**Researcher:** The target is a phage-associated protein of the BcepMu gp16 family. Its site is a patch of helices and adjoining loops, and the binder is an antibody Fv.

Target: MPNSTINEQARREAREALERKGQTAKDFAEKHQLNPSTVYAVLSGQSQCRRGEAHRAAVLLGIKDGVIAQ

Starting design: VH: QVQLVQSGAEVKKPGASVKVSCKAFGYTFTGHYMHWVRQAPGQGLEWVGWIEADDGDTNYAQKFQGRVTMTRDTSISTAYMELSRLRSDDTAVYYCARDRIYSLFRKYMAYWGQGTMVTVSS VL: DIQMTQSPSSVSASVGDRVTIACRASQSGFLRVNWYQQRPGKAPQLLIYANSILVSGVPSRFSGSGSGTDFTLTINSLQPEDFATYYCQQGSYNPLTFGGGTKLEIK

Co-folded model of the target and the binder:
């Protein structure tokens, strides 16, 4: 089924983008006022990213399309 | 509301440099990327590069690498694009544009400045 | 670099017509394609992002679709204000790249 493959591709692209920038998941979390454990969970695929902080993290990372509050 | 206001038109000779400014209003400047896109008369859109406002990180299209420098001054919410060693084919309208929502990986340009005409002629 | 090939380069149509504009990427990947409208003398305006998401305030007669290397913008029931130039753009991989544009003219 292609949806899980597409989601993992998006996660891989986000991890690679952080690496090219020299930015850790912790650095990203601090910059965007996120809990580091949330960013780790989103990047690893441990979170479904449906609501709340995990959704916001996924959108900011570029893994998920969506709308977030400022 | 988000607004991007660019500096005025420039006329330059070949070999000179031009620096275009883009002042941002209505949002937290450091939370976003700023893109620069140009359009030669009668032609399509061409991406020049982006700058991340908070840390000054940049990415330039290959054809501009070595001739373009993007900077920003966070104290006045202003982005700059400088293009050196100008040629006649650099004649274009230069736009600044901001993403709609910050995204590390995926980028699009939701808010556009009014454009700055740069004319390069001998 | 990922080149975006847009077709047709121009189209002549009447009010009420349905128009489809195609955009093809030179390589596959995790592409998210955005669509812009540009009226003469104006800056471009974002219509659609991430292949199919309509910007708030854009009329529902605009729609986007596609995946892989093939993407489309469809305008149902053309209105007089829709006569403009349209650009696709991939935003996933640097350098960001635009299609060559499609000029939509009134017949």
């Amino acid at each position: 089924m292609p949806n899980s493959t597409i989601n993992e591709q998006a996660r891989r692209e986000a991890r690679e983008a952080l690496e090219r920038k020299g930015q850790t998941a912790k650095d990203f979390a601090e910059k965007h006022q996120l809990n580091p454990s949330t960013v780790y969970a989103v990047l690893s695929g441990q979170s479904q990213c449906r609501r709340g902080e995990a959704h916001r993290a996924a959108v900011l990372l570029g893994i998920k399309d969506g709308v977030i509050a400022q | 509301q988000v607004q991007l206001v660019q500096s005025g038109a420039e006329v330059k000779k070949p070999g000179a440099s031009v620096k275009v400014s883009c002042k941002a209003f209505g949002y937290t400047f450091t939370g976003h990327y700023m893109h620069w896109v140009r359009q030669a008369p009668g032609q399509g859109l061409e991406w020049v590069g982006w700058i991340e406002a908070d840390d000054g990180d940049t990415n330039y299209a290959q054809k501009f690498q070595g001739r373009v420098t993007m900077t920003r001054d966070t104290s006045i919410s202003t982005a700059y694009m400088e293009l050196s060693r100008l040629r006649s084919d650099d004649t274009a309208v230069y736009y600044c544009a901001r993403d709609r929502i910050y995204s590390l990986f995926r980028k699009y340009m939701a808010y556009w400045g009014q454009g700055t005409m740069v004319t390069v002629s001998s | 670099d990922i080149q975006m090939t847009q077709s047709p380069s121009s189209v002549s149509a009447s009010v009420g017509d349905r128009v489809t504009i195609a955009c093809r990427a030179s390589q596959s990947g995790f592409l998210r394609v955005n669509w812009y409208q540009q009226r003469p003398g104006k800056a471009p305006q974002l219509l659609i992002y991430a292949n199919s998401i309509l910007v708030s305030g854009v009329p529902s007669r605009f729609s986007g679709s596609g995946s892989g290397t093939d993407f489309t913008l469809t305008i149902n029931s053309l209105q007089p204000e829709d006569f403009a130039t349209y650009y696709c753009q991939q935003g996933s991989y640097n350098p960001l790249t635009f299609g060559g544009g499609t000029k939509l003219e009134i017949k």

How do they meet?

**Modeller:** All structures and effects on binding here are computed, not measured. Numbering is sequential along each chain; HC and LC mark the binder's heavy and light chains, and other residues are the target's.

In CDR-H2, HC E52, HC D54, HC D55 and HC D57 form an acidic cluster facing target K21 and K31. In CDR-H3, HC Y102 and HC L104 cover a largely hydrophobic patch around target F28 and L60. The light chain reaches target Q9, E13 and D65. Each variant is compared with the incumbent, the best design so far.

**Researcher:** Explain what HC D57K does to binding.

**Modeller:** It impairs predicted binding, so the start remains the incumbent. The aspartate forms a salt bridge with target K21. Lysine would plausibly repel that residue, though the variant cannot be placed reliably.

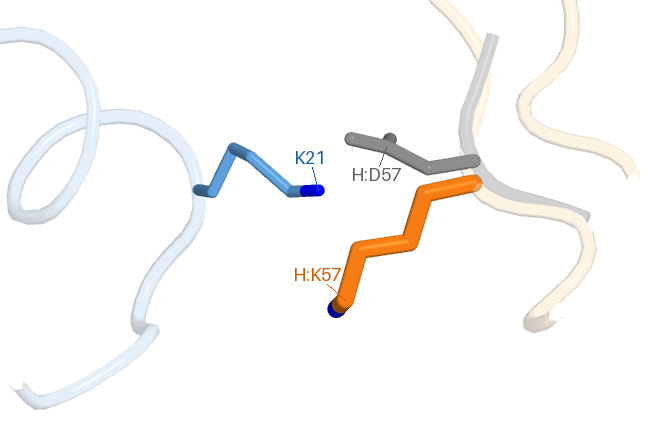
HC D57K beside target K21, with the old side chain gray, the new one orange and the target's residues blue. Dashes in these pictures mark polar contacts in a single prediction; the text counts only contacts that most of the models share.

**Researcher:** Does HC S103I weaken binding?

**Modeller:** Yes, it is predicted to. Serine lightly brushes target V59 through G62, and isoleucine brushes the same stretch except L61. The branched side chain gains no real packing, which suggests there is little use for bulk here.

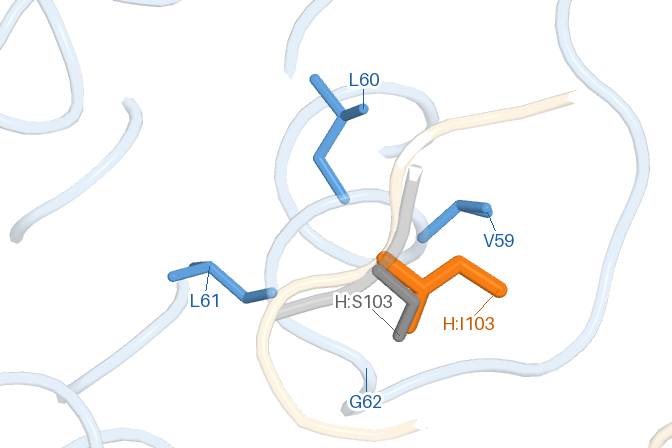
HC S103I with target V59, L60, L61 and G62.

**Researcher:** Give me a call on HC Y102E with LC G29Y: keep, cut, or indifferent?

**Modeller:** Cut; predicted binding worsens greatly. HC Y102 rests against target F28, H32 and L60, while LC G29 grazes Q9. The variant has no dependable pose. Putting a charge on that hydrophobic patch could be costly, but either edit may contribute.

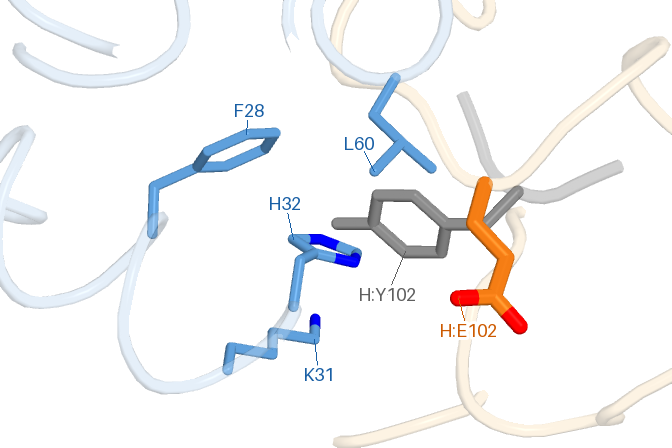
HC Y102E with target F28, K31, H32 and L60.

**Researcher:** Can HC R100L with LC I53F be regarded as beneficial for engaging the target?

**Modeller:** Yes, the pair is predicted to help, and becomes the incumbent. Neither side chain at HC 100 holds a steady target contact, both at LC 53 lie against target D65, and HC I101 loses its packing on I68. These contacts don't explain the gain.

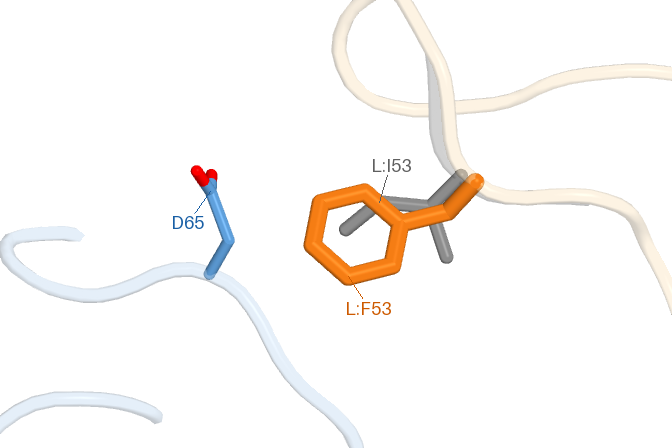
LC I53F beside target D65.

**Researcher:** Assume HC E52D and HC Y102K are introduced. Is binding predicted to drop?

**Modeller:** Yes, sharply. HC E52 bridges target K21 and K31, and a shorter acid might not reach both. Lysine at HC 102 also removes the ring that sits on F28. With no trustworthy pose, both explanations are tentative.

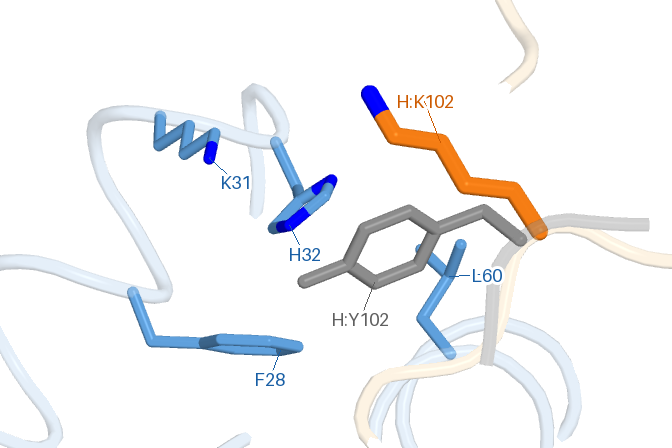
HC Y102K with target F28, K31, H32 and L60.

**Researcher:** Explain what LC F30Y does to binding.

**Modeller:** It leaves predicted binding about unchanged, so the incumbent stays. Phenylalanine packs against target Q9 and A10. Tyrosine keeps A10, trades Q9 for I6 and hydrogen-bonds to the I63 backbone. That bond may only repay the cost of taking the hydroxyl out of water.

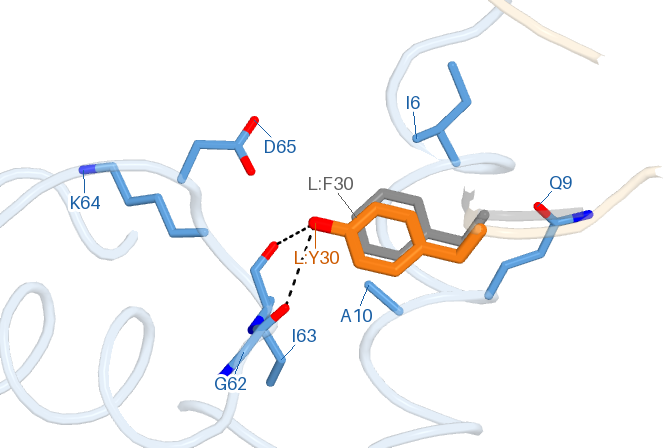
LC F30Y with target residues including I6, Q9, A10 and I63.

**Researcher:** Does HC S103E with LC F53Y weaken binding?

**Modeller:** Yes, modelled binding is far weaker. Glutamate, like serine, only skims target V59, L60 and G62, and the LC 53 ring still meets D65. An unpaired charge beside hydrophobic residues is a plausible cost, but the edits aren't separated.

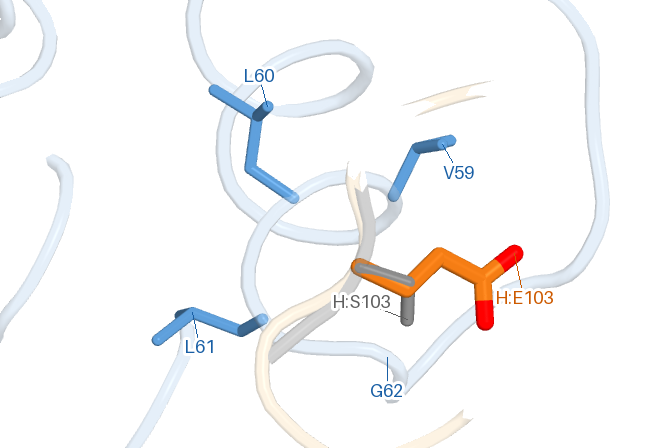
HC S103E with target V59, L60, L61 and G62.

**Researcher:** Your call on HC Y102W with HC F105Y: keep, cut, or indifferent?

**Modeller:** Cut; computed binding worsens. Tryptophan retains target F28, H32 and L60. At HC 105, tyrosine exchanges target A10 for A17 and adds a hydrogen bond to the G62 backbone, while HC D54 stops packing against K31. The larger side chains may shift the fit unfavorably.

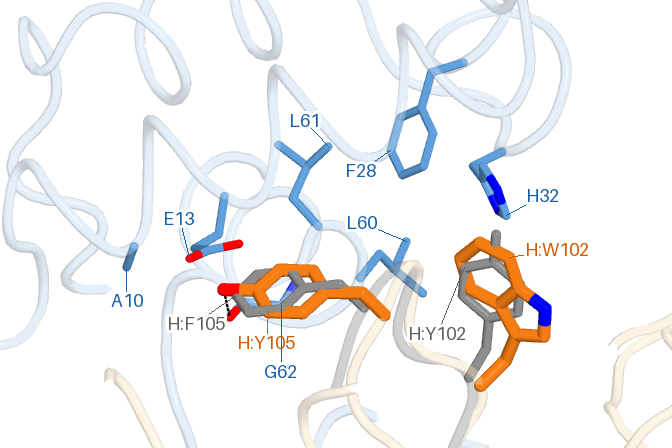
HC F105Y and HC Y102W with target residues including E13, F28, H32 and G62.

**Researcher:** Can HC E52Q with HC D55E be regarded as beneficial?

**Modeller:** No, it is predicted to be detrimental. HC 52 goes from salt bridges with target K21 and K31 to a hydrogen bond with K21. The longer HC E55 now reaches K31 as well as K21, but HC D54 loses its packing on K31. The added reach apparently doesn't offset a lost charge.

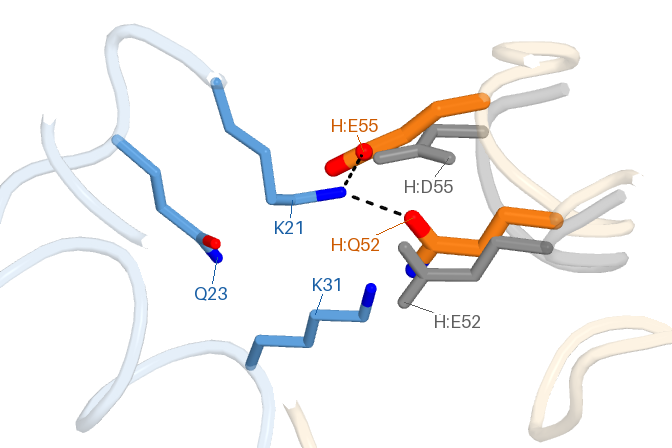
HC D55E and HC E52Q with target K21, Q23 and K31.

**Researcher:** Assume HC D54E and HC Y102I go in. Is binding predicted to drop?

**Modeller:** Yes, by a lot. The incumbent pairs HC D54 with target K31 and lays HC Y102 against F28, H32 and L60. The variant's placement is uncertain. Isoleucine is hydrophobic but may be a poor substitute for a flat ring.

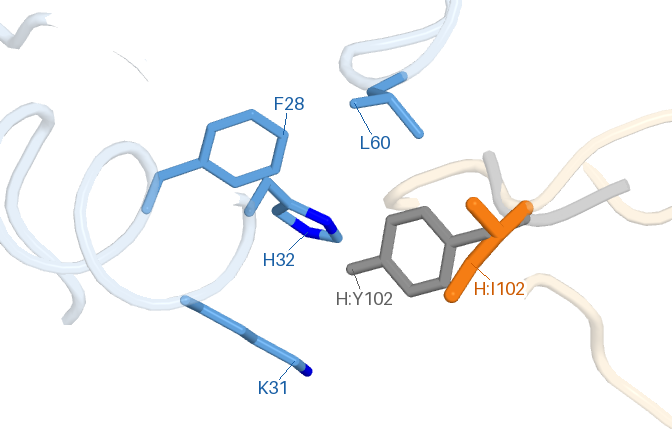
HC Y102I with target F28, K31, H32 and L60.

**Researcher:** Explain what HC Y102Q alone does to binding.

**Modeller:** It severely impairs predicted binding. Glutamine keeps target H32 but gives up F28 and L60. HC L104 also leaves F28 and picks up A14, and HC D54 no longer packs against K31. This edit isolates HC 102, and suggests that its ring both covers the patch and positions its neighbors.

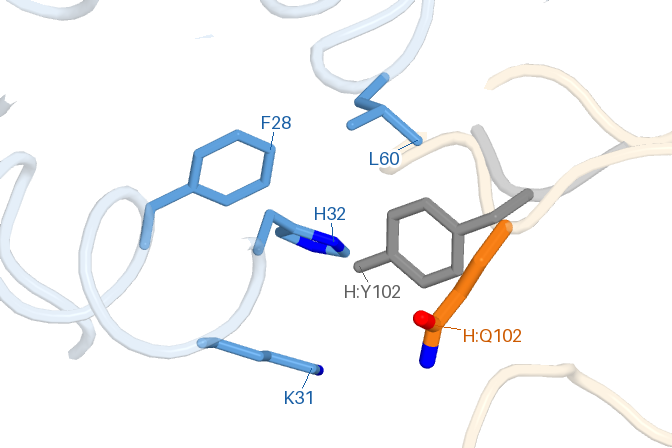
HC Y102Q with target F28, K31, H32 and L60.

**Researcher:** Does HC D57Y with HC Y102N weaken binding?

**Modeller:** Yes, the predicted loss is large. HC 57 and HC D55 both lose their salt bridges to target K21. Asparagine merely grazes H32 and L60, where tyrosine packs. New packing of HC I101 on V59 and HC L104 on A14 seems too little to compensate.

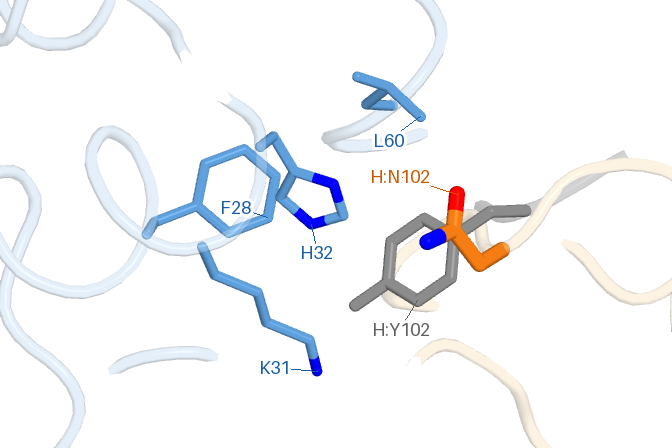
HC Y102N with target F28, K31, H32 and L60.

**Researcher:** Give me a call on LC F30D: keep, cut, or indifferent?

**Modeller:** Keep; predicted binding improves, making this the incumbent. Aspartate still lies against target Q9 but loses A10, while HC L104 gains A14. A small polar residue may suit this polar neighbor or let CDR-H3 settle, though the contacts give no clear cause.

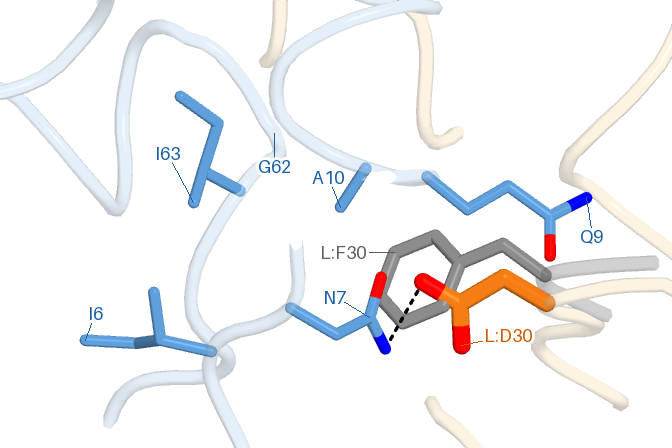
LC F30D with target residues including I6, N7, Q9 and A10.

**Researcher:** Can HC F105L with LC Y93R be regarded as beneficial?

**Modeller:** Yes, it is beneficial in the prediction, and both edits join the incumbent. At LC 93, a salt bridge to target E13 replaces tyrosine's hydrogen bonds to Q9 and E13. HC L105 keeps E13, A14 and G62, gives up packing on A10 and L61, and forms a backbone-to-backbone hydrogen bond with L61. Packing of HC L104 on A14 and LC D30 on Q9 disappears. Charge pairing and a better backbone fit could each help; neither edit can claim the credit alone.

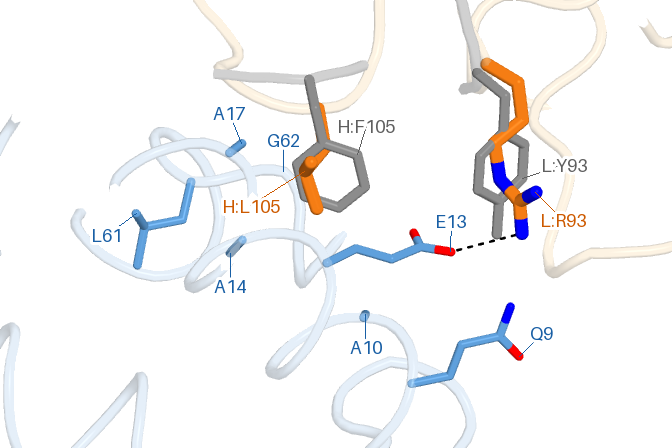
HC F105L and LC Y93R with target residues including Q9, E13, A14 and L61.

**Researcher:** Assume HC S103W and LC R93S are introduced. Is binding predicted to drop?

**Modeller:** Yes, steeply. Serine cannot keep the salt bridge from LC 93 to target E13, and tryptophan may crowd the V59 to G62 stretch that HC S103 just touches. Both are inferences, since no reliable pose emerges.

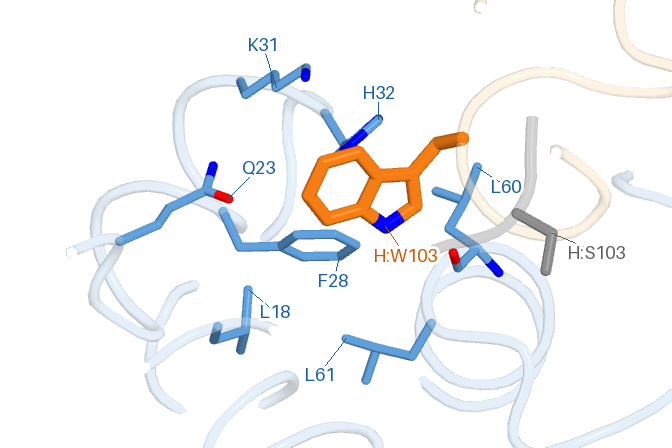
HC S103W laid onto the incumbent's pose, with target residues including L18, F28, L60 and L61.

**Researcher:** Explain what HC D54E with HC Y108H does to binding.

**Modeller:** It leaves computed binding about level, so neither edit is kept. Glutamate preserves the packing and salt bridge with target K31, and histidine loses only a glancing contact with D65. HC Y102 gains K31 and LC F53 gains G66, without evident benefit. Either acid seems to serve at HC 54.

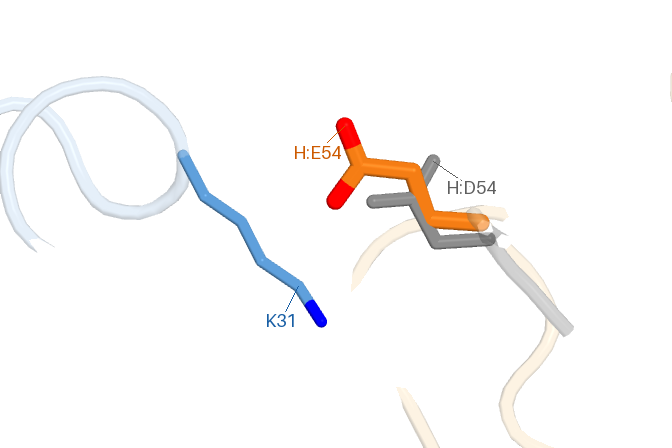
HC D54E beside target K31.

**Researcher:** Does HC R106L with LC G29T weaken binding?

**Modeller:** Yes, predicted binding falls heavily. Arginine forms a salt bridge with target E13 and hydrogen-bonds to the G62 backbone; leucine can do neither and only brushes D65. LC 29 loses a faint touch on Q9. LC R32 picks up E13, but the bond from HC L105 to L61 and the bridge from HC D55 to K21 go. Losing arginine is the likelier cause, though it isn't isolated.

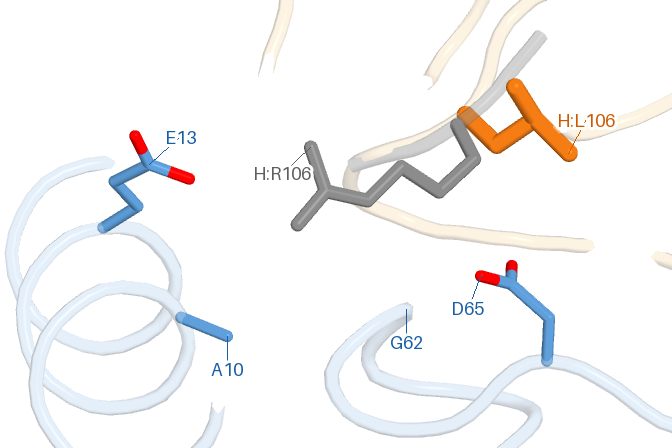
HC R106L with target A10, E13, G62 and D65.

**Researcher:** Your call on HC Y102F with LC R93K: keep, cut, or indifferent?

**Modeller:** Indifferent; predicted binding is essentially flat, and the incumbent stays. Phenylalanine keeps target F28, H32 and L60, lysine keeps the E13 salt bridge, and LC F53 adds G66. The ring and the positive charge appear to be what matter.

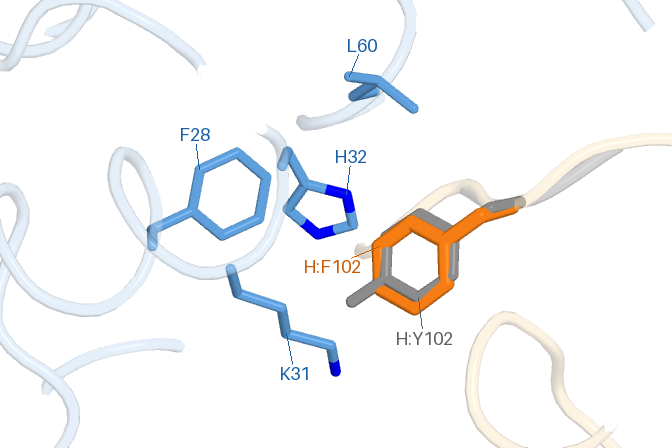
HC Y102F with target F28, K31, H32 and L60.

**Researcher:** Which design ranks best overall?

**Modeller:** The one carrying HC R100L, HC F105L, LC F30D, LC I53F and LC Y93R. Its predicted binding is far better than the start's, and its interface is modelled with confidence.

Final design: VH: QVQLVQSGAEVKKPGASVKVSCKAFGYTFTGHYMHWVRQAPGQGLEWVGWIEADDGDTNYAQKFQGRVTMTRDTSISTAYMELSRLRSDDTAVYYCARDLIYSLLRKYMAYWGQGTMVTVSS VL: DIQMTQSPSSVSASVGDRVTIACRASQSGDLRVNWYQQRPGKAPQLLIYANSFLVSGVPSRFSGSGSGTDFTLTINSLQPEDFATYYCQQGSRNPLTFGGGTKLEIK

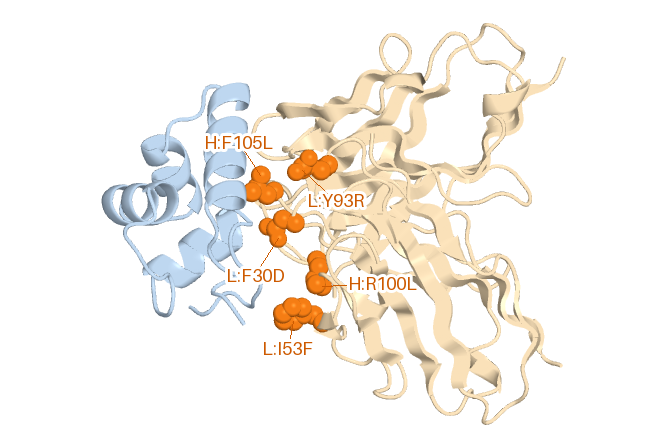
The final complex, with the target pale blue, the binder pale orange and side chains that differ from the start as orange spheres.

**Researcher:** What does this target want from a binder?

**Modeller:** The predictions favor a hydrophobic center flanked by matched charges. The center is tyrosine or phenylalanine at HC 102 against target F28, H32 and L60, a small serine at HC 103, and leucines at HC 104 and HC 105 whose backbones bond to L60 and L61.

Around it, they favor acids at HC 52, HC 54, HC 55 and HC 57 for target K21 and K31. Target E13 pairs with HC R106 and with arginine or lysine at LC 93, while D65 meets LC R32 and LC F53. At LC 30, aspartate is preferred to an aromatic ring and, in the final design, hydrogen-bonds to target N7.

They disfavor a non-aromatic residue at HC 102, bulk at HC 103 and removing or reversing charge in the acidic cluster. Tryptophan at HC 102 and losing the positive charge at HC 106 or LC 93 also look risky, though that evidence comes only from paired edits.